Q: What is the target, and where does the binder sit?

A: It is a sigma factor from Nocardia, or possibly one domain of it. The site is mostly helical, with adjoining loops, and mixes leucines with charged side chains.

Q: The target sequence is MDGGTSALHRAVDAAARGDGDALGALLEQVRPFVTRYCRARLGTGPADAVATGICADLLTALPRFRESGGSFLAFAYRIASRTVADVLRRRGASSPEPLGELPESQREVLVLRLVLGLSADETARALHTTIGVVRVTQHRALDTLRTTLAA

The starting design, a 72-residue minibinder, is LAERLARRLEAILSDGDGDRRRRRRELRALFLEVLNEIDDRFDESDDPPPDALRYIIEIILDFGEQFFDGGE

Computed backbone of the complex, before any changes:
């Protein structure tokens, strides 16, 4: 009954020990998270293929996550964001508008908070910053988008 | 409120005969309303905005380049 975070961590533990049913259940829970991130950062065309690769990387990285002890969604974000950054760099591309216009910090806060639905605390942990910085950055990002959309 | 905004999104996307430029303006206006609602009600909240508002944002961003392909 308690939130999905506990159930997700139990699935991670079982999957890391090689439980195939737990592995499948973990993928079903994490794939939408990764796919949404990829669509926001890469656009819908390349997103599904890149998301599949990120999910595979997450499964390979489960032992390292267990050693780190942090939030699994923050861990997933870190792998996803690094992979997406590499994809954009290799292609010489930017994220689709309007996100492409935002400074990196504003874009990532918006995506984590508004697309992926992380709390301010979870977002701060994923970005290695404070809740206060997250809230200020969110406000600035919303203001930047409103200015862009009103033009 | 979120339900009303979601119905407005559905109406905009369902208008297959509508002028493309008009649909873009309506989507921009809708996006602004969603952003203002988030800023007004959720700016200082630890919790994320409601699922309904986030779904609207996700759909608008998925239409990104079509939605924001203005010139300069």
């Amino acid at each position: 009954m308690d939130g999905g975070t506990s159930a997700l961590h139990r699935a991670v533990d079982a999957a890391a020990r090689g439980d195939g049913d737990a592995l499948g259940a973990l993928l079903e829970q994490v794939r939408p998270f990764v796919t949404r991130y990829c669509r926001a950062r890469l656009g819908t065309g390349p997103a599904d293929a890149v998301a599949t690769g990120i999910c595979a990387d997450l499964l390979t990285a489960l032992p390292r996550f267990r050693e780190s002890g942090g939030s699994f969604l923050a861990f997933a974000y870190r792998i996803a964001s690094r992979t997406v950054a590499d994809v954009l760099r290799r292609r010489g591309a930017s994220s689709p508008e309007p996100l492409g216009e935002l400074p990196e910090s504003q874009r990532e806060v918006l995506v984590l908070r508004l697309v992926l639905g992380l709390s301010a605390d979870e977002t701060a942990r994923a970005l290695h910053t404070t809740i206060g910085v997250v809230r200020v950055t969110q406000h600035r990002a919303l203001d930047t988008l409103r200015t862009t959309l009103a033009a | 409120l979120a339900e009303r905004l979601a119905r407005r999104l559905e109406a905009i996307l369902s208008d297959g005969d509508g002028d493309r430029r008009r649909r873009r303006r309506e989507l921009r206006a809708l996006f602004l309303e969603v952003l203002n609602e988030i800023d007004d009600r959720f700016d200082e909240s630890d919790d994320p905005p409601p699922d309904a508002l986030r779904y609207i944002i996700e759909i608008i961003l998925d239409f990104g380049e079509q939605f924001f392909d203005g010139g300069e």

What kind of evidence is there?

A: Every structure and every change in binding comes from computation, not measurement.

Q: What does F31→L/D46→L do to the binder?

A: The pair is predicted to be neutral. In helix 2, L31 keeps target L149 but loses P98. In the loop after that helix, L46 trades a hydrogen bond to target D121 for packing on A120 and R135. The starting design remains the reference, the best so far.

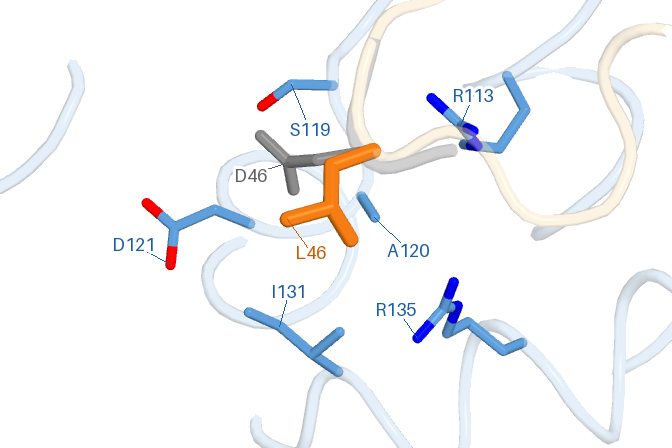
D46→L with the old side chain in gray, the new one in orange, and target residues including A120, D121 and R135 in blue. The close-ups each come from a single predicted structure, whose polar contacts are dashed; the text goes by what most predictions agree on, which may be fewer bonds.

Q: And L32→I/E58→I?

A: Predicted binding is stronger, and this mutant becomes the reference. I32, in helix 2, adds target A150 to its packing on R146 and L149. I58, in helix 3, gives up a salt bridge with target R36 but packs on R36 and V115. Extra nonpolar contact may outweigh the lost charge pair, though neither change is isolated.

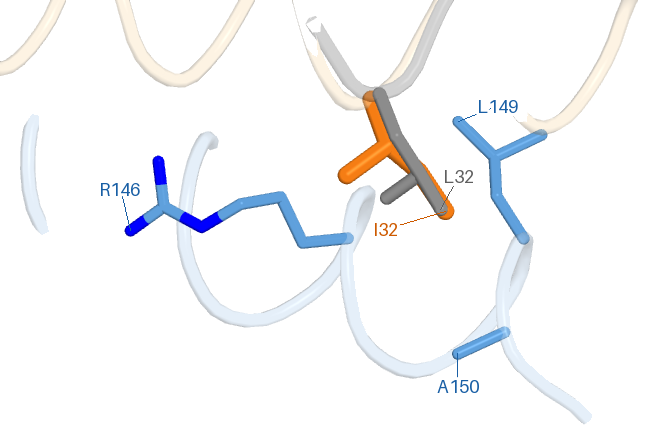
L32→I beside target R146, L149 and A150.

Q: What about I32→W/L61→M?

A: It underperforms in silico. The bulky W32 loses target A150. In helix 3, M61 keeps target L99 and exchanges P98 for A40 and V115. Either change could be responsible.

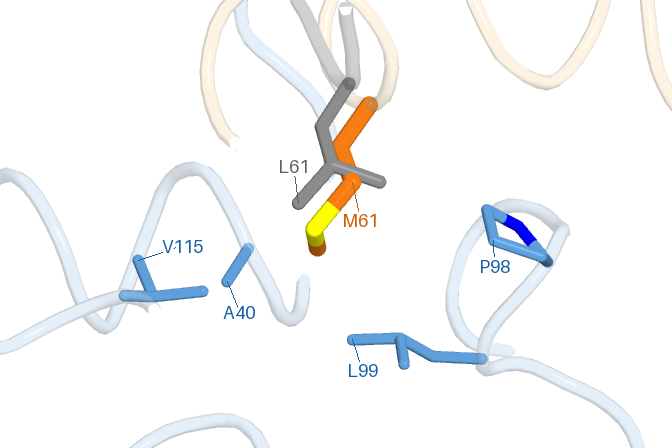
L61→M among target A40, P98, L99 and V115.

Q: How does I32→T fare?

A: Predicted affinity holds steady, so I32 stays. The smaller, polar threonine keeps only target R146, suggesting that this position's contacts with L149 and A150 are dispensable.

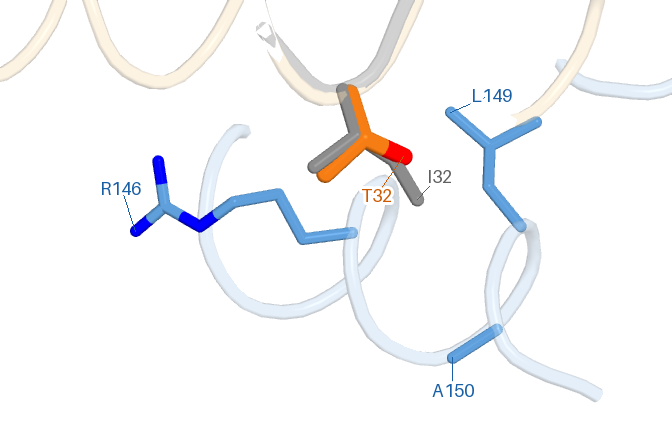
I32→T near target R146, L149 and A150.

Q: And P49→L, in the loop between helices 2 and 3?

A: The modelled interface improves, making this the reference. Both side chains pack on target L114, while nearby, binder D46 gains packing on A120 and binder R54 on V115, and some backbone hydrogen bonds disappear. Leucine may cover L114 better, or removing proline's ring may let the loop resettle.

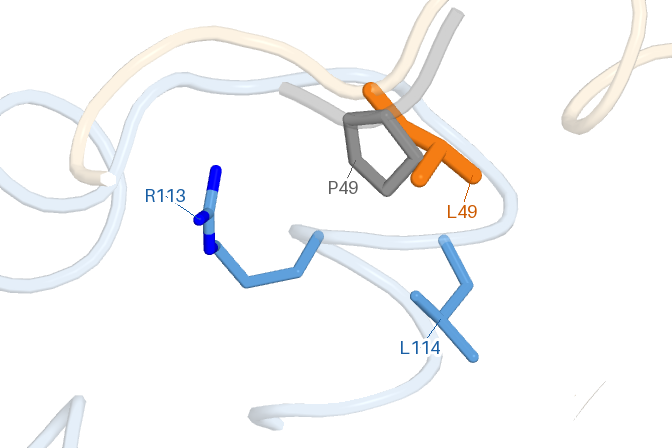
P49→L next to target R113 and L114.

Q: What happens with L61→G?

A: Predicted affinity falls. L61 packs on target L99, whereas glycine makes no lasting contact. Removing the side chain probably leaves a gap, and glycine may also loosen helix 3.

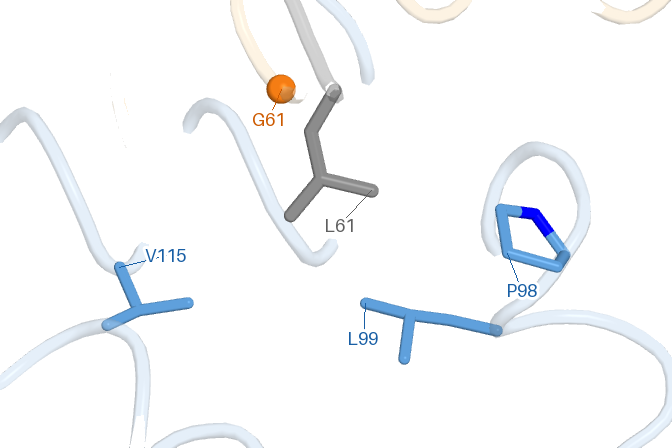
L61→G facing target P98, L99 and V115.

Q: What about P48→N, in the loop?

A: The change is predicted to be deleterious. Asparagine keeps proline's packing on target S119 and even adds a hydrogen bond to the G117 backbone, so the contacts do not explain the outcome.

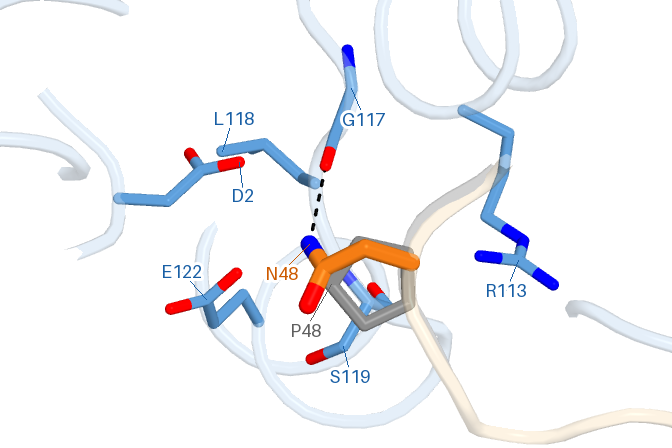
P48→N near target G117, L118 and S119.

Q: And D39→E, in helix 2?

A: It outperforms the reference in silico and replaces it. Both acids form a salt bridge with target R146 and lie near the like-charged D143. Glutamate also hydrogen-bonds to target H139 and packs on L142, plausibly thanks to its extra methylene. Binder I38 and F42 gain packing too.

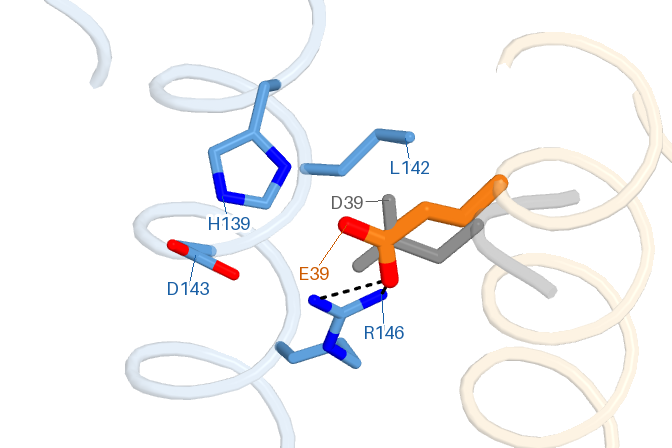
D39→E among target H139, L142, D143 and R146.

Q: What does L35→E/I38→M/I58→L do?

A: Predicted binding is far weaker, and the binder cannot be placed reliably. In the reference, helix 2 sets L35 against target L142, L145 and R146, and I38 against L114 and L142, while I58 meets R36 and V115. Burying a charge among leucines at position 35 is the likeliest cause, but the other changes may contribute.

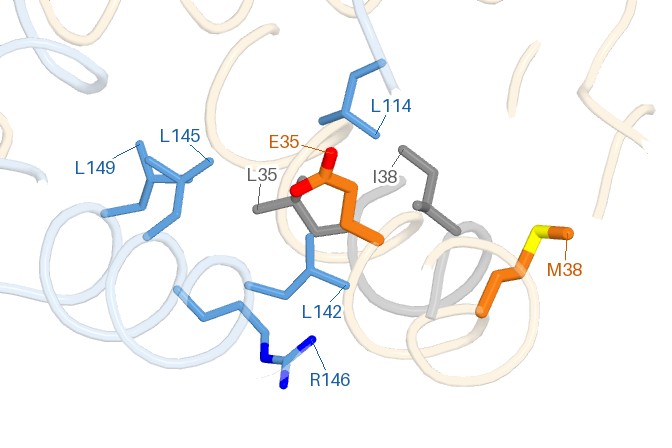
L35→E/I38→M laid onto the earlier design's pose, near target L114, L142, L145 and R146.

Q: How about R54→Q/E65→Q, both in helix 3?

A: The mutant performs about the same in silico and is not kept. Q54 retains a hydrogen bond to the target V115 backbone but loses packing on L114 and V115. Q65 leaves target G43 and T44 for P96.

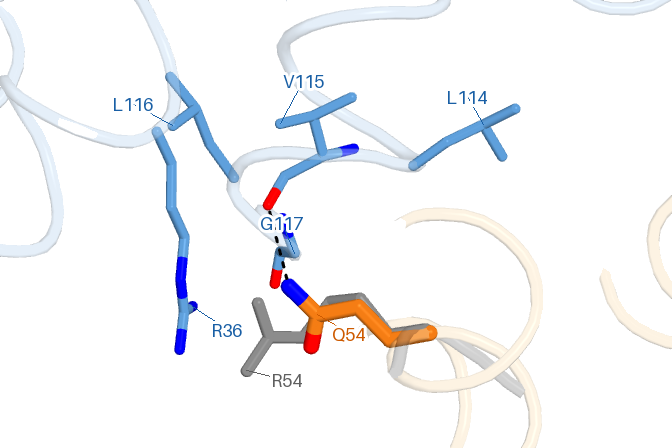
R54→Q beside target R36, L114 and V115.

Q: And F31→M/D69→N?

A: Predicted affinity is essentially unchanged. M31 keeps target L149 and adds P98. Near the binder's C-terminus, D69 only grazes target E97, whereas N69 packs on P96 and E97 and hydrogen-bonds to the E97 backbone. These added contacts bring no net predicted gain, so the reference stands.

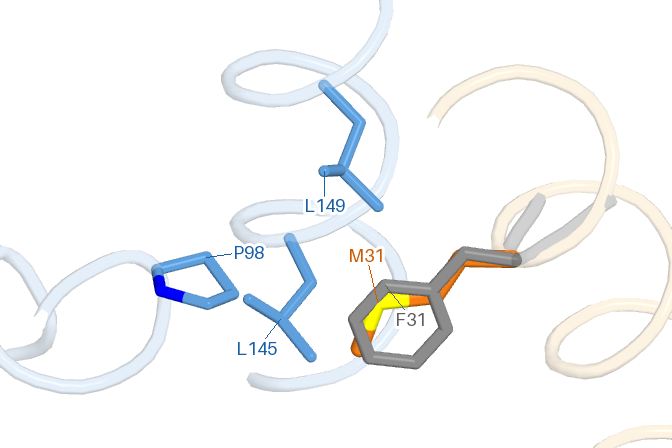
F31→M near target P98, L145 and L149.

Q: What comes of D47→G, in the loop?

A: This is predicted to be neutral and is set aside. The hydrogen bond to target R113 comes from the binder's backbone, so glycine can make it too.

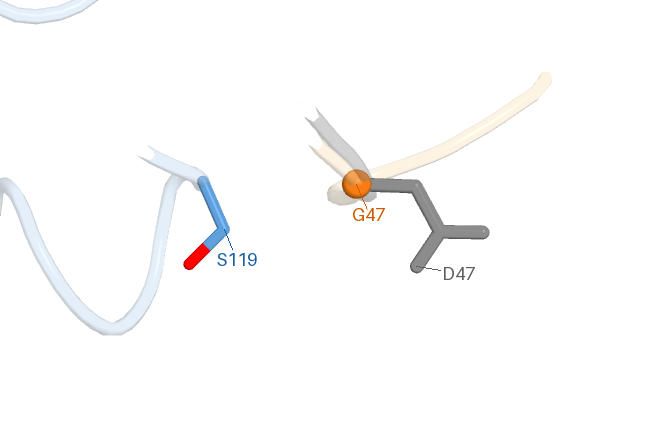
D47→G near target S119.

Q: What about E65→Q by itself?

A: The modelled interface is no better or worse, and E65 stays. Glutamate touches target G43 and hydrogen-bonds to T44, while glutamine bonds to the R39 and T44 backbones and packs on P96. The negative charge appears unnecessary.

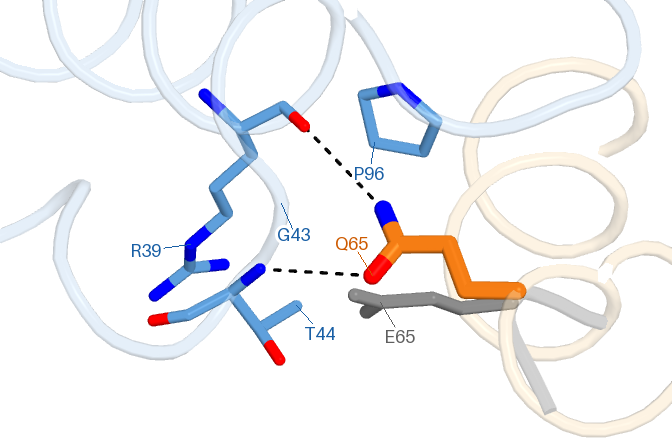
E65→Q among target R39, G43, T44 and P96.

Q: And R54→Q by itself?

A: Predicted binding stays level, leaving R54 in place. Glutamine again loses packing on target L114 and V115 but keeps the hydrogen bond to the V115 backbone, which needs a donor rather than a charge.

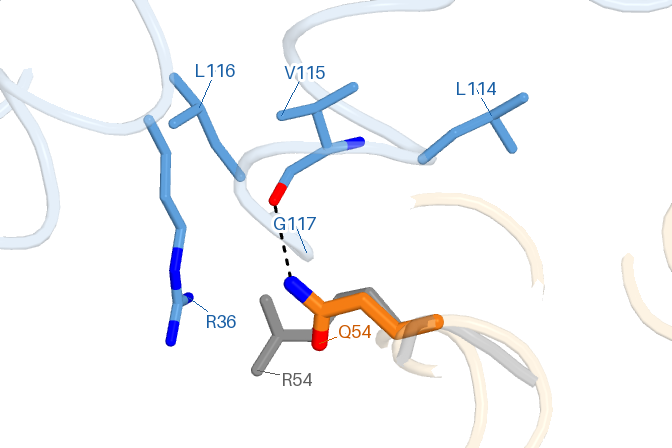
R54→Q facing target L114, V115 and G117.

Q: How does L61→V fare?

A: The modelled interface deteriorates. Valine only brushes target A40, L99 and V115, where leucine packs on L99. As with glycine, the side chain seems too short for the space.

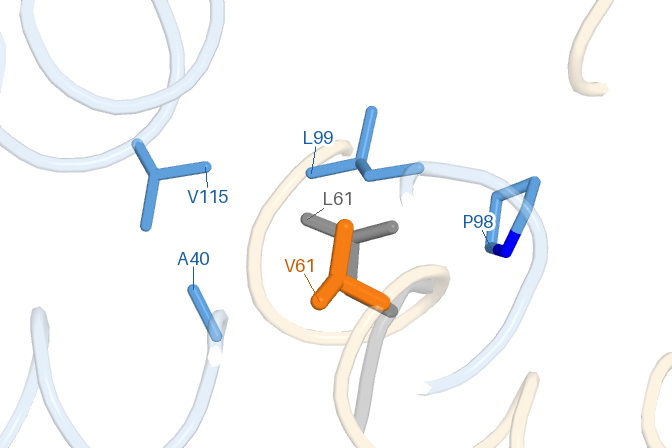
L61→V near target A40, L99 and V115.

Q: What about P48→A?

A: Predicted affinity barely moves, and proline is retained. Its packing on target L118 and S119 fades to glancing contact with alanine. Since asparagine underperforms in silico, this spot may prefer a compact nonpolar residue without depending on that packing.

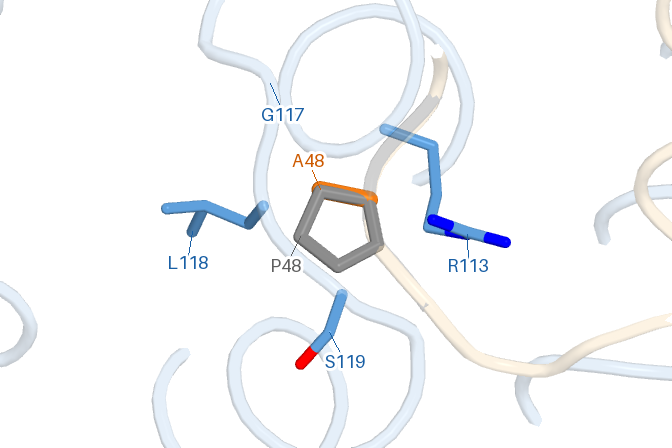
P48→A beside target R113, G117, L118 and S119.

Q: And L13→V/I57→V/E65→Q?

A: The combination is predicted to be beneficial and becomes the reference. Position 13, in helix 1, has no lasting target contact either way. V57, in helix 3, packs on target L114 as isoleucine does, and Q65 keeps glutamate's contacts with target G43 and T44. E65→Q alone is neutral in silico, so the valines may matter, perhaps through the binder's own packing. The contacts offer no explanation.

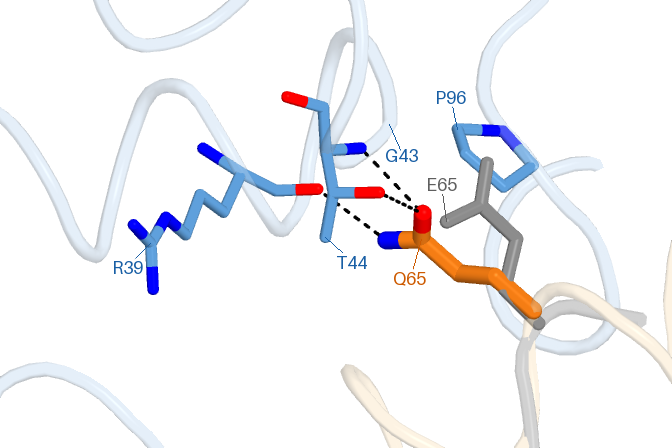
E65→Q next to target G43 and T44.

Q: What does R54→Q/G64→L do?

A: It matches the reference in silico and is not adopted. Q54 removes a positive charge near target R36 and hydrogen-bonds to the V115 backbone, but loses L114. In helix 3, L64 reaches target P98, which glycine does not, while binder F68 loses its hold there. Gains and losses may cancel.

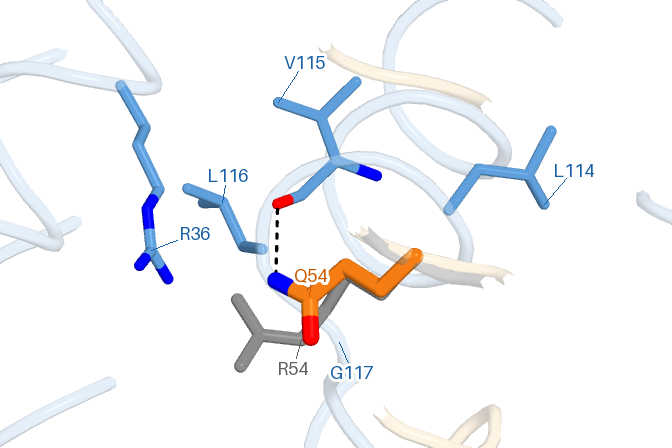
R54→Q among target R36, L114 and V115.

Q: And N36→F, in the binder's helix 2?

A: Predicted binding is about the same, so asparagine stays. Its hydrogen bond to target R146 gives way to phenylalanine packing on that arginine, apparently an even trade.

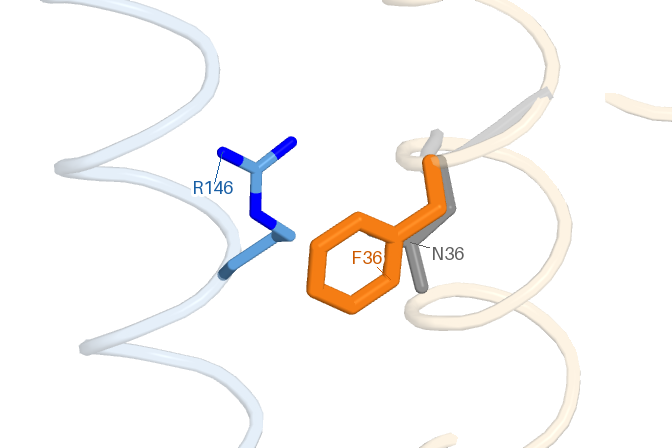
N36→F beside target R146.

Q: Which design is best overall?

A: The one carrying L13→V/L32→I/D39→E/P49→L/I57→V/E58→I/E65→Q. Its predicted binding is far stronger than the starting design's, and its interface is modelled with confidence.

Its sequence is LAERLARRLEAIVSDGDGDRRRRRRELRALFIEVLNEIEDRFDESDDPLPDALRYIVIIILDFGQQFFDGGE

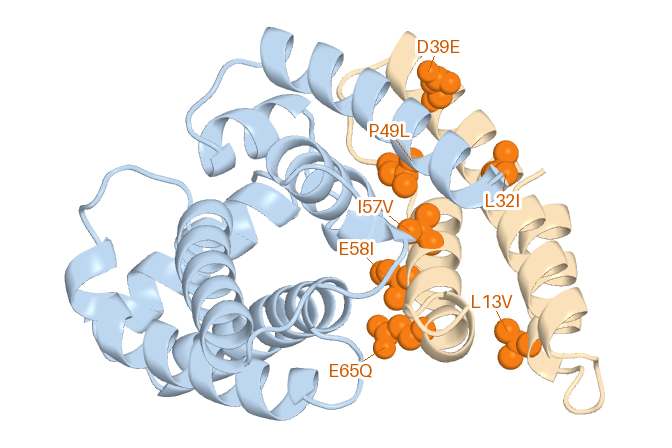
The whole final complex, with the target in pale blue, the binder in pale orange, and side chains that differ from the start as orange spheres.

Q: What does this target want from a binder?

A: The predictions favor nonpolar side chains over its leucines. Binder F31, I32 and L35 cover the target helix bearing L142, L145 and L149, while binder I38, F42, L49 and V57 gather around target L114, and binder L61 meets target L99. The clearest single gains in predicted binding come from leucine at binder position 49 and glutamate at 39, which reaches target H139 while pairing with R146. Isoleucines at binder 32 and 58, and valines at 13 and 57, are supported only in combination.

Binder position 47 contributes through its backbone, and 54 and 65 accept uncharged hydrogen-bonding side chains. The predictions argue against shortening binder L61 or putting asparagine at 48, and, less certainly, against a charge at 35 or tryptophan at 32.